Designing a minibinder against Cryptosporidium sulfhydryl oxidase

The target is a sulfhydryl oxidase from Cryptosporidium, possibly one domain of it: MFLNYIKQFFKKISFCENQIKSQDFDFCQETNYPNNACSAQWMLLYCTISSLDEVPSKEALESIRIFISNLPDTCINTTIGDCYTEKVKNSYELLQKFTTRKEFLVWLCLVENQCRENIGLNLKSCRYSQLINRWK

The starting binder, which serves as the first template: DEDEELFREIARRIARLYVTGTIDDEEEYKKIARLLRRAMRVRPPKAYFILEALLQFASANASDKFLNAVVKILELIADP

In silico complex, binder last:
Amino acid sequence: MFLNYIKQFFKKISFCENQIKSQDFDFCQETNYPNNACSAQWMLLYCTISSLDEVPSKEALESIRIFISNLPDTCINTTIGDCYTEKVKNSYELLQKFTTRKEFLVWLCLVENQCRENIGLNLKSCRYSQLINRWK
Amino acid sequence: DEDEELFREIARRIARLYVTGTIDDEEEYKKIARLLRRAMRVRPPKAYFILEALLQFASANASDKFLNAVVKILELIADP
């Protein structure tokens, strides 16, 4: 099975990259490709929500709520990841009420902006049409 | 930028696998593997960041169906 081999190979690479990139905080604002593993997770998050139907099935809504709730652990020990984890936790009840792709996608952008503001980064546009054009 | 569109396309296709639960689409696995191999050639560090994020997601939060799809894609990358 190649999965264990690939994981061992990436552990070696990730160790070297982590030492070099610890001060980069990038939600892919400047480019469409990631600068670290955490920003790659953010790219996957935006793309996954954008791939939902506009009014997703009940099953798809449940899957995306699980995805959103579990993603914060992949960015632990970063300023942005810790902020995201807290925002998801505080939004749990709100996320249960969402029924549309628009609600999830705009919410994610607003969360990113809150986390950006906490560390002095410029805010992004959260217009739905712009989010869909970029990520869908 | 051509490279930026490559990374968006990879992320979009991975996202679709997760959302749709499609596990028997060998042609889609081949397409994703080909795009990842191209990304590894043109922007190796960026491609490895996506692969790391994918593996972390697959190991922590993914269904058995999605994990199996990821394994098949990685096998195609290693031995096309």

All structures and effects described here are model predictions, and none has been tested by experiment.

What happens on changing binder phenylalanine 57 to alanine, in helix 3? Computed binding goes down. The ring rests against target Phe67, and without it no reliable pose emerges, which suggests that this aromatic contact helps seat the binder.

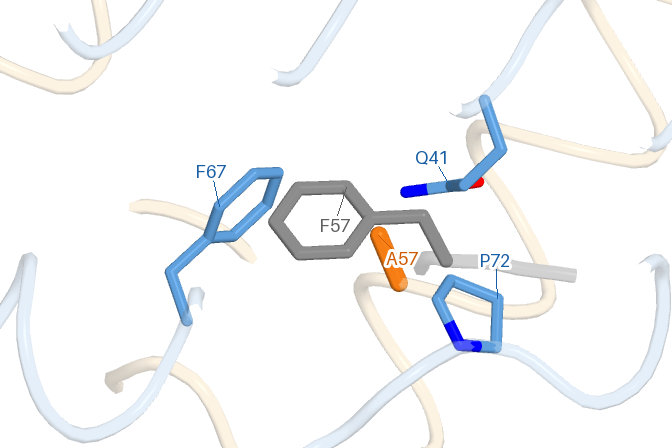
Phenylalanine 57 to alanine near target Gln41, Phe67 and Pro72, with the old side chain gray, the new one orange and target residues blue. Here and below, any dashes link polar atoms that lie close in one sampled model; some don't hold up in repeat predictions, and the text doesn't count them.

How does lysine 46 to alanine, also in helix 3, fare? Predicted binding is about the same. Alanine gives up a hydrogen bond to target Asn35 but keeps contact with Pro34 and adds Tyr33, so packing may offset the loss. The template stays.

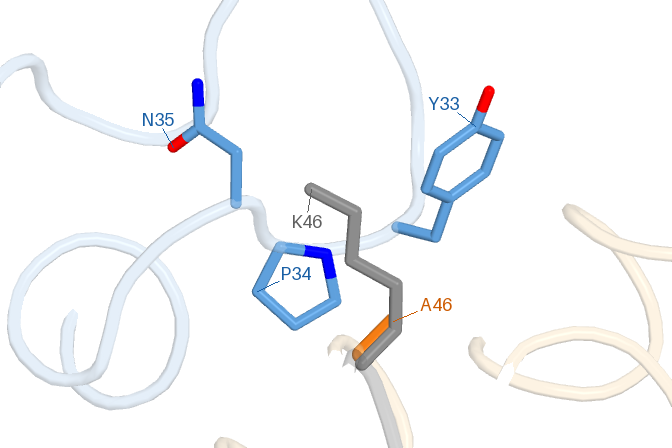
Lysine 46 to alanine beside target Tyr33, Pro34 and Asn35.

What about arginine 43 to aspartate, in a binder loop? The variant is predicted to bind worse. Its placement becomes uncertain, although the arginine has no stable target contact to lose. The charge reversal could matter, but the contacts offer no explanation.

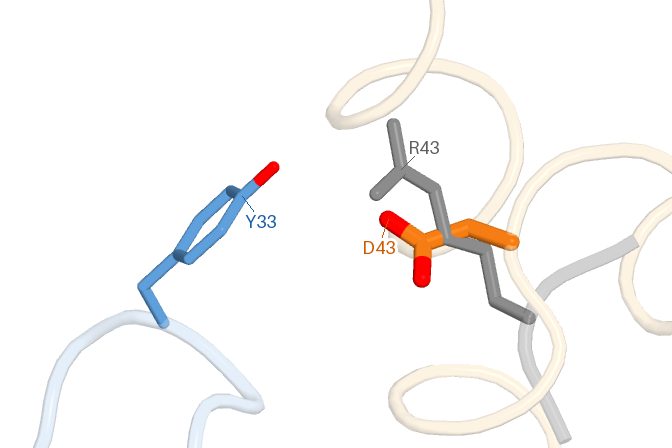
Arginine 43 to aspartate near target Tyr33.

What follows from isoleucine 14 to valine, in helix 1? Computed binding falls. Isoleucine leans on target Leu44, and valine, one carbon smaller, seems unable to reach it. Binder Phe57 picks up target Leu44 and Gln41, apparently without making up the difference.

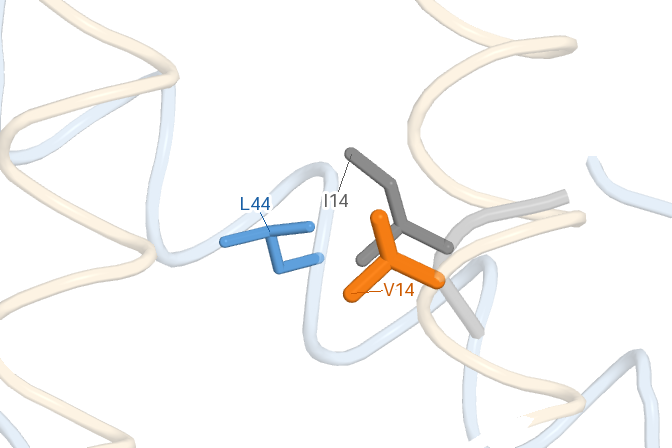
Isoleucine 14 to valine next to target Leu44.

How do alanine 15 to valine, in helix 1, and glutamine 56 to glutamate, in helix 3, work together? Predicted binding drops sharply, and no dependable pose remains. Ala15 sits against target Cys47 and Thr48, where branched valine may not fit. Gln56 only grazes target Gln41 and Thr74, but its new negative charge cannot be ruled out as a cause.

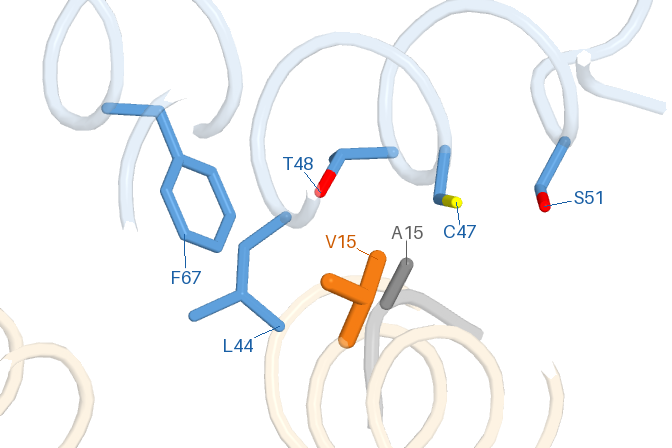
Alanine 15 to valine among target Leu44, Cys47, Thr48, Ser51 and Phe67.

What does glutamine 56 to glycine do? Computed binding holds roughly steady, so the template is kept. Glycine just brushes target Pro72. Elsewhere, hydrogen bonds to target Lys136, Asn35 and Gln41 disappear, while binder Glu52 and Phe57 gain packing, changes that seem to cancel.

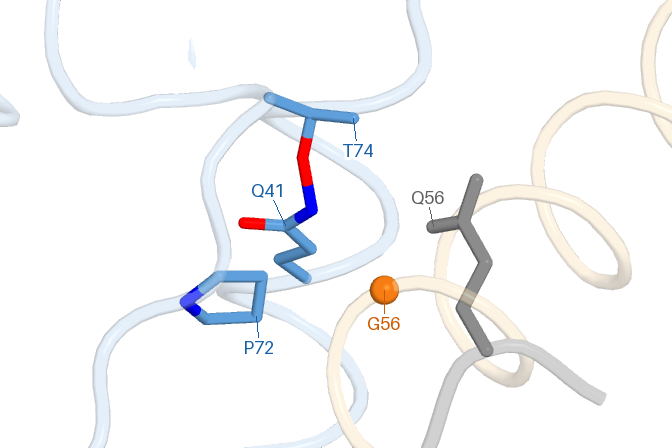
Glutamine 56 to glycine near target Gln41, Pro72 and Thr74.

What comes of combining glutamate 4 to lysine, phenylalanine 7 to tyrosine and serine 59 to alanine? This variant is predicted to bind worse and has no well-defined pose. In the template, Glu4 and Phe7 of helix 1 lie on target Tyr33 and Pro34, while Ser59 of helix 3 makes no lasting contact. Disturbing the Tyr33–Pro34 patch is a plausible cause, though no mutation can be singled out.

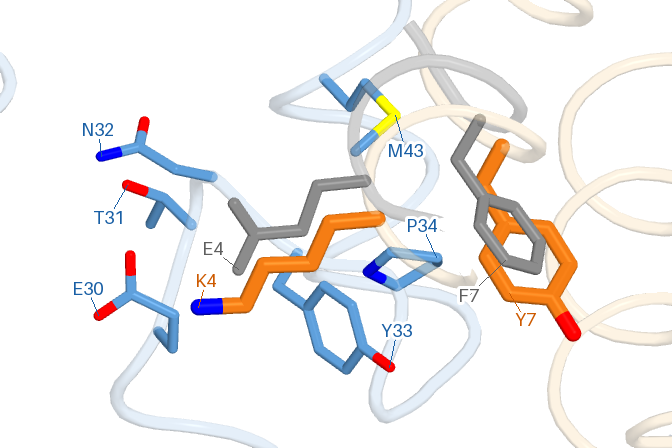
Glutamate 4 to lysine and phenylalanine 7 to tyrosine near target Asn32, Tyr33, Pro34 and Met43.

How does a variant with alanine 15 to glycine, arginine 16 to lysine and phenylalanine 49 to asparagine compare? Computed binding goes up greatly, and it becomes the template. In helix 3, Phe49 simply lies across the target's Pro34–Asn36 loop, whereas Asn49 hydrogen-bonds to the backbone of Pro34 and Asn35 and touches Asn36 and Ala37. An amide is a natural partner for exposed backbone. Glycine may also let helix 1 settle closer, since Lys16 now packs against target Ser51 and the backbone of binder Arg12 hydrogen-bonds to it. The share of each mutation is unknown.

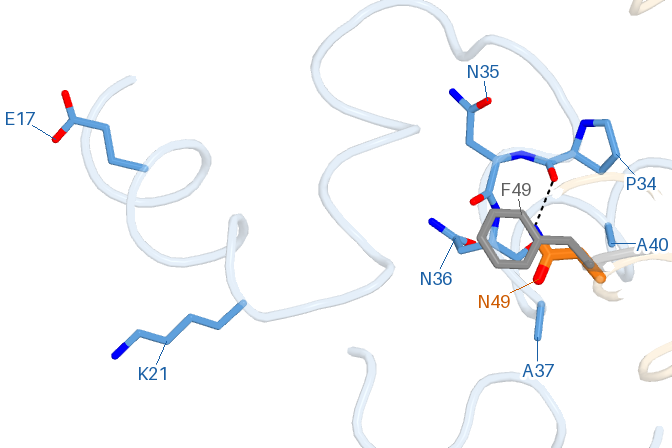
Phenylalanine 49 to asparagine beside target Pro34, Asn35, Asn36 and Ala37.

What happens with aspartate 1 to alanine, at the binder's tip, plus arginine 8 to leucine, in helix 1? The variant is predicted to bind far worse. Asp1 only skims target Asn32, while Arg8 contacts target Cys47 and Trp135 and hydrogen-bonds to the backbone of Arg134. The binder now docks differently, with Leu8 against target Leu52, Ala60, Ser63 and Ile64, so the result says little about either mutation in the earlier pose.

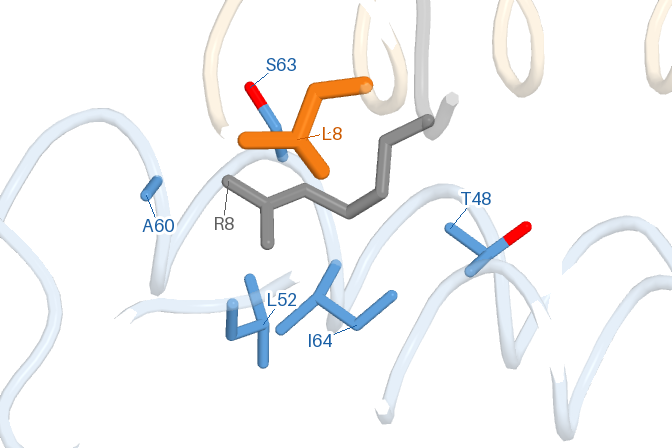
Arginine 8 to leucine near target Leu52, Ala60, Ser63 and Ile64, with the old binder overlaid on the new pose.

What is the effect of valine 19 to isoleucine, in helix 1? Predicted binding hardly moves, and valine stays. Both residues touch target Leu52, with isoleucine trading Ser51 for Thr48 and Ile64. This largely hydrophobic spot seems to accept either.

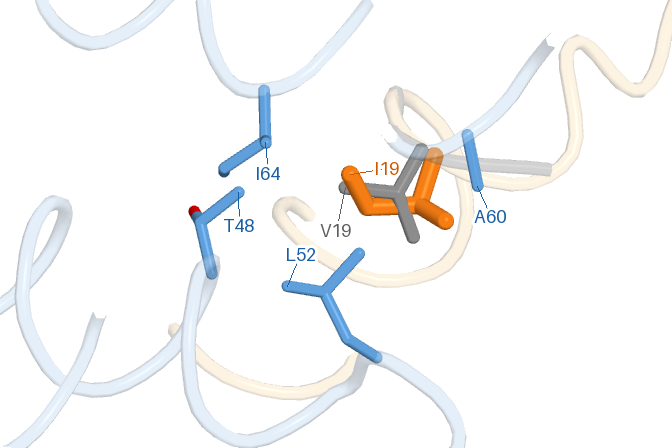
Valine 19 to isoleucine near target Thr48, Leu52 and Ile64, with the old binder overlaid on the new pose.

And alanine 11 to glutamine, in the same helix? Computed binding goes down steeply. Glutamine keeps alanine's contacts with target Leu44 and Cys47 and adds Met43, but this probably crowds a polar group into a tight, greasy space. Binder Arg12 also loses its hydrogen bond to the backbone of target Lys136.

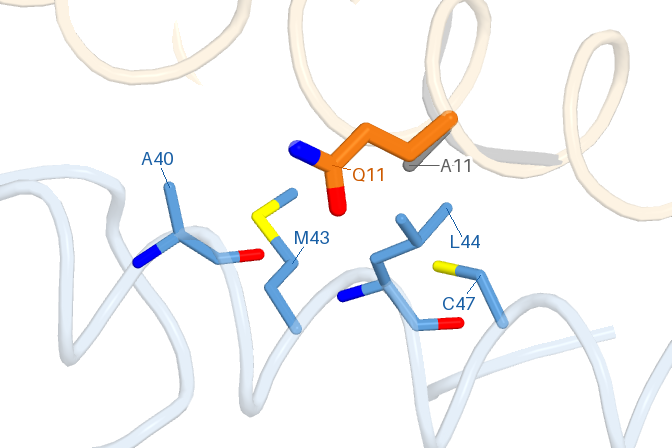
Alanine 11 to glutamine among target Met43, Leu44 and Cys47, with the old binder overlaid on the new pose.

How does glycine 15 to phenylalanine turn out? It is predicted to bind much worse, with no convincing pose. Glycine lightly touches target Thr48 and Ser51, and a ring probably cannot fit between the helices, in line with the earlier variant carrying valine here.

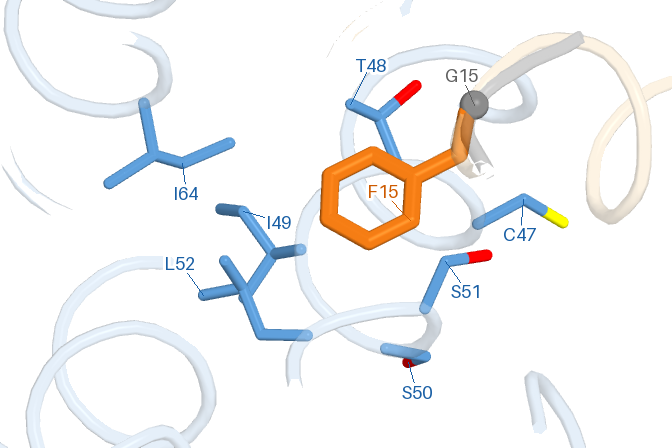
Glycine 15 to phenylalanine near target Cys47, Thr48 and Ser51, with the variant overlaid on the template's pose.

What does phenylalanine 7 to alanine bring? Computed binding declines. Alanine still touches target Pro34 and Met43, but presumably covers less of their nonpolar surface than the ring does. Binder Ile50 also loses contact with target Ala40.

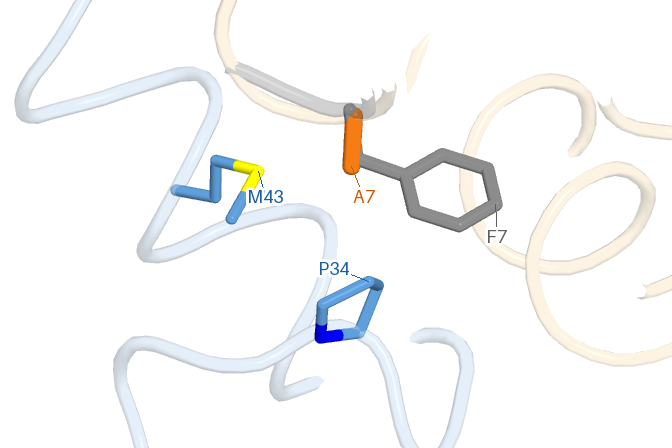
Phenylalanine 7 to alanine beside target Pro34 and Met43, with the old binder overlaid on the new pose.

What if lysine 46 to alanine is paired with glutamine 56 to arginine? The variant is predicted to bind better, and both mutations carry forward. Ala46 again adds target Tyr33 to its Pro34 contact, and binder Phe7 reaches Tyr33 too. Arg56 keeps target Thr74 but leaves Pro72, and its charge may suit nearby Asp73, although no salt bridge appears. Ala46 alone was neutral on the first template, which hints at a role for arginine without proving it.

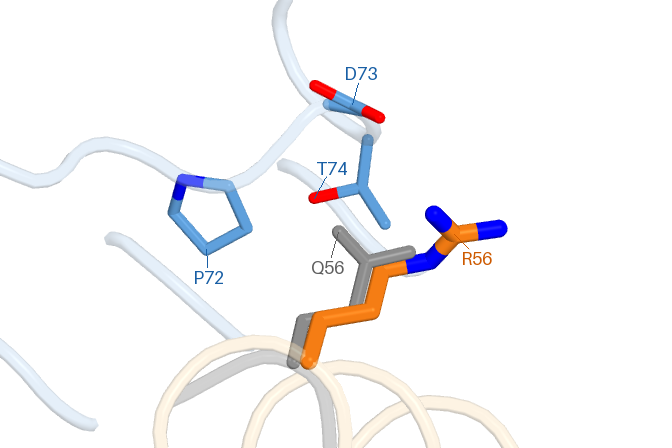
Glutamine 56 to arginine near target Pro72, Asp73 and Thr74, with the old binder overlaid on the new pose.

What does arginine 8 to leucine do by itself? Computed binding rises, making this variant the template. Arg8 hydrogen-bonds to the backbone of target Arg134 but brings two positive charges close together. Leucine gives up that bond and keeps the contact with target Trp135, so relief of repulsion likely explains the gain. The earlier variant with Leu8 also carried Ala1 and lacked Ala46 and Arg56, differences that may account for its altered pose.

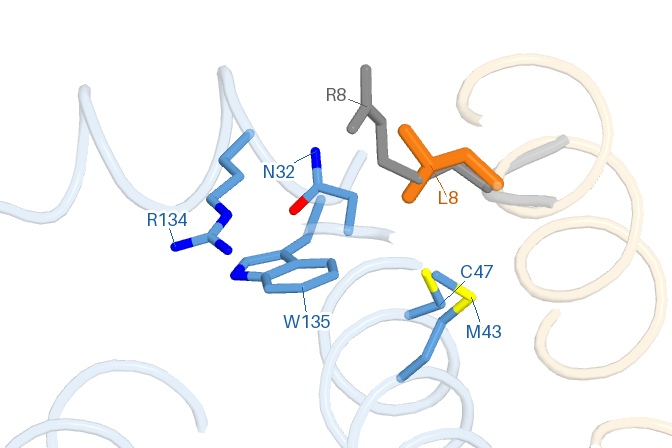
Arginine 8 to leucine near target Cys47, Arg134 and Trp135.

How do phenylalanine 7 to leucine, lysine 31 to glutamate and phenylalanine 57 to alanine fare together? Predicted binding falls a long way. Leu7 keeps target Tyr33 and Pro34 but loses Met43, and Ala57 loses target Asn70 and barely reaches Phe67. Position 31, in helix 2, has no steady target contact either way. Losing the rings is the likely cause, since removing either alone also lowered computed binding.

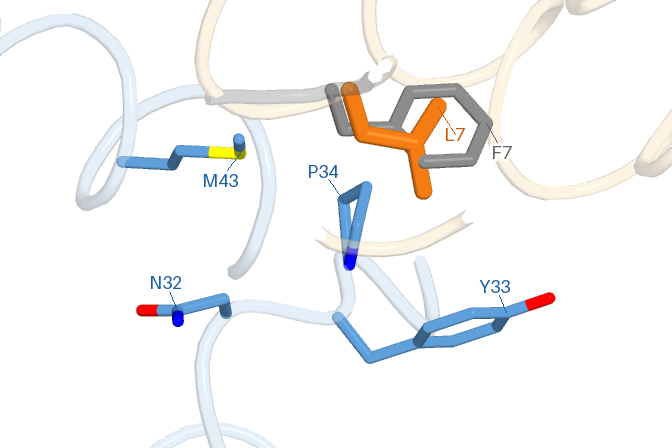
Phenylalanine 7 to leucine near target Tyr33, Pro34 and Met43, with the old binder overlaid on the new pose.

The best design carries Leu8, Gly15, Lys16, Ala46, Asn49 and Arg56, and is predicted to bind far better than the starting binder: DEDEELFLEIARRIGKLYVTGTIDDEEEYKKIARLLRRAMRVRPPAAYNILEALLRFASANASDKFLNAVVKILELIADP

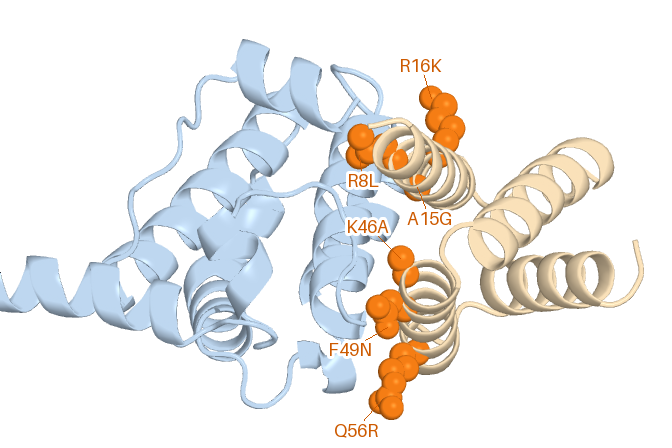
The final complex, with the target pale blue, the binder pale orange and side chains that differ from the start as orange spheres.

The predictions favor a binder that meets this target with helices 1 and 3. They favor phenylalanine at binder position 7, over target Tyr33, Pro34 and Met43, and at 57, against target Phe67. Isoleucine at 14 reaches target Leu44, while valine or isoleucine at 19 covers target Leu52. Positions 11 and 15, facing the target helix from Met43 to Ser51, appear to need very small residues, with alanine and glycine in the best design.

At the target's loops, the predictions favor leucine at 8 beside Trp135. Asparagine at 49, bonding to the backbone of target Pro34 and Asn35, and arginine at 56, by target Thr74, also look suitable, though each arrived with other mutations. The things to avoid are bulk at 11 or 15, smaller side chains at 7, 14 or 57, aspartate at binder position 43, and probably a positive charge at 8 next to target Arg134.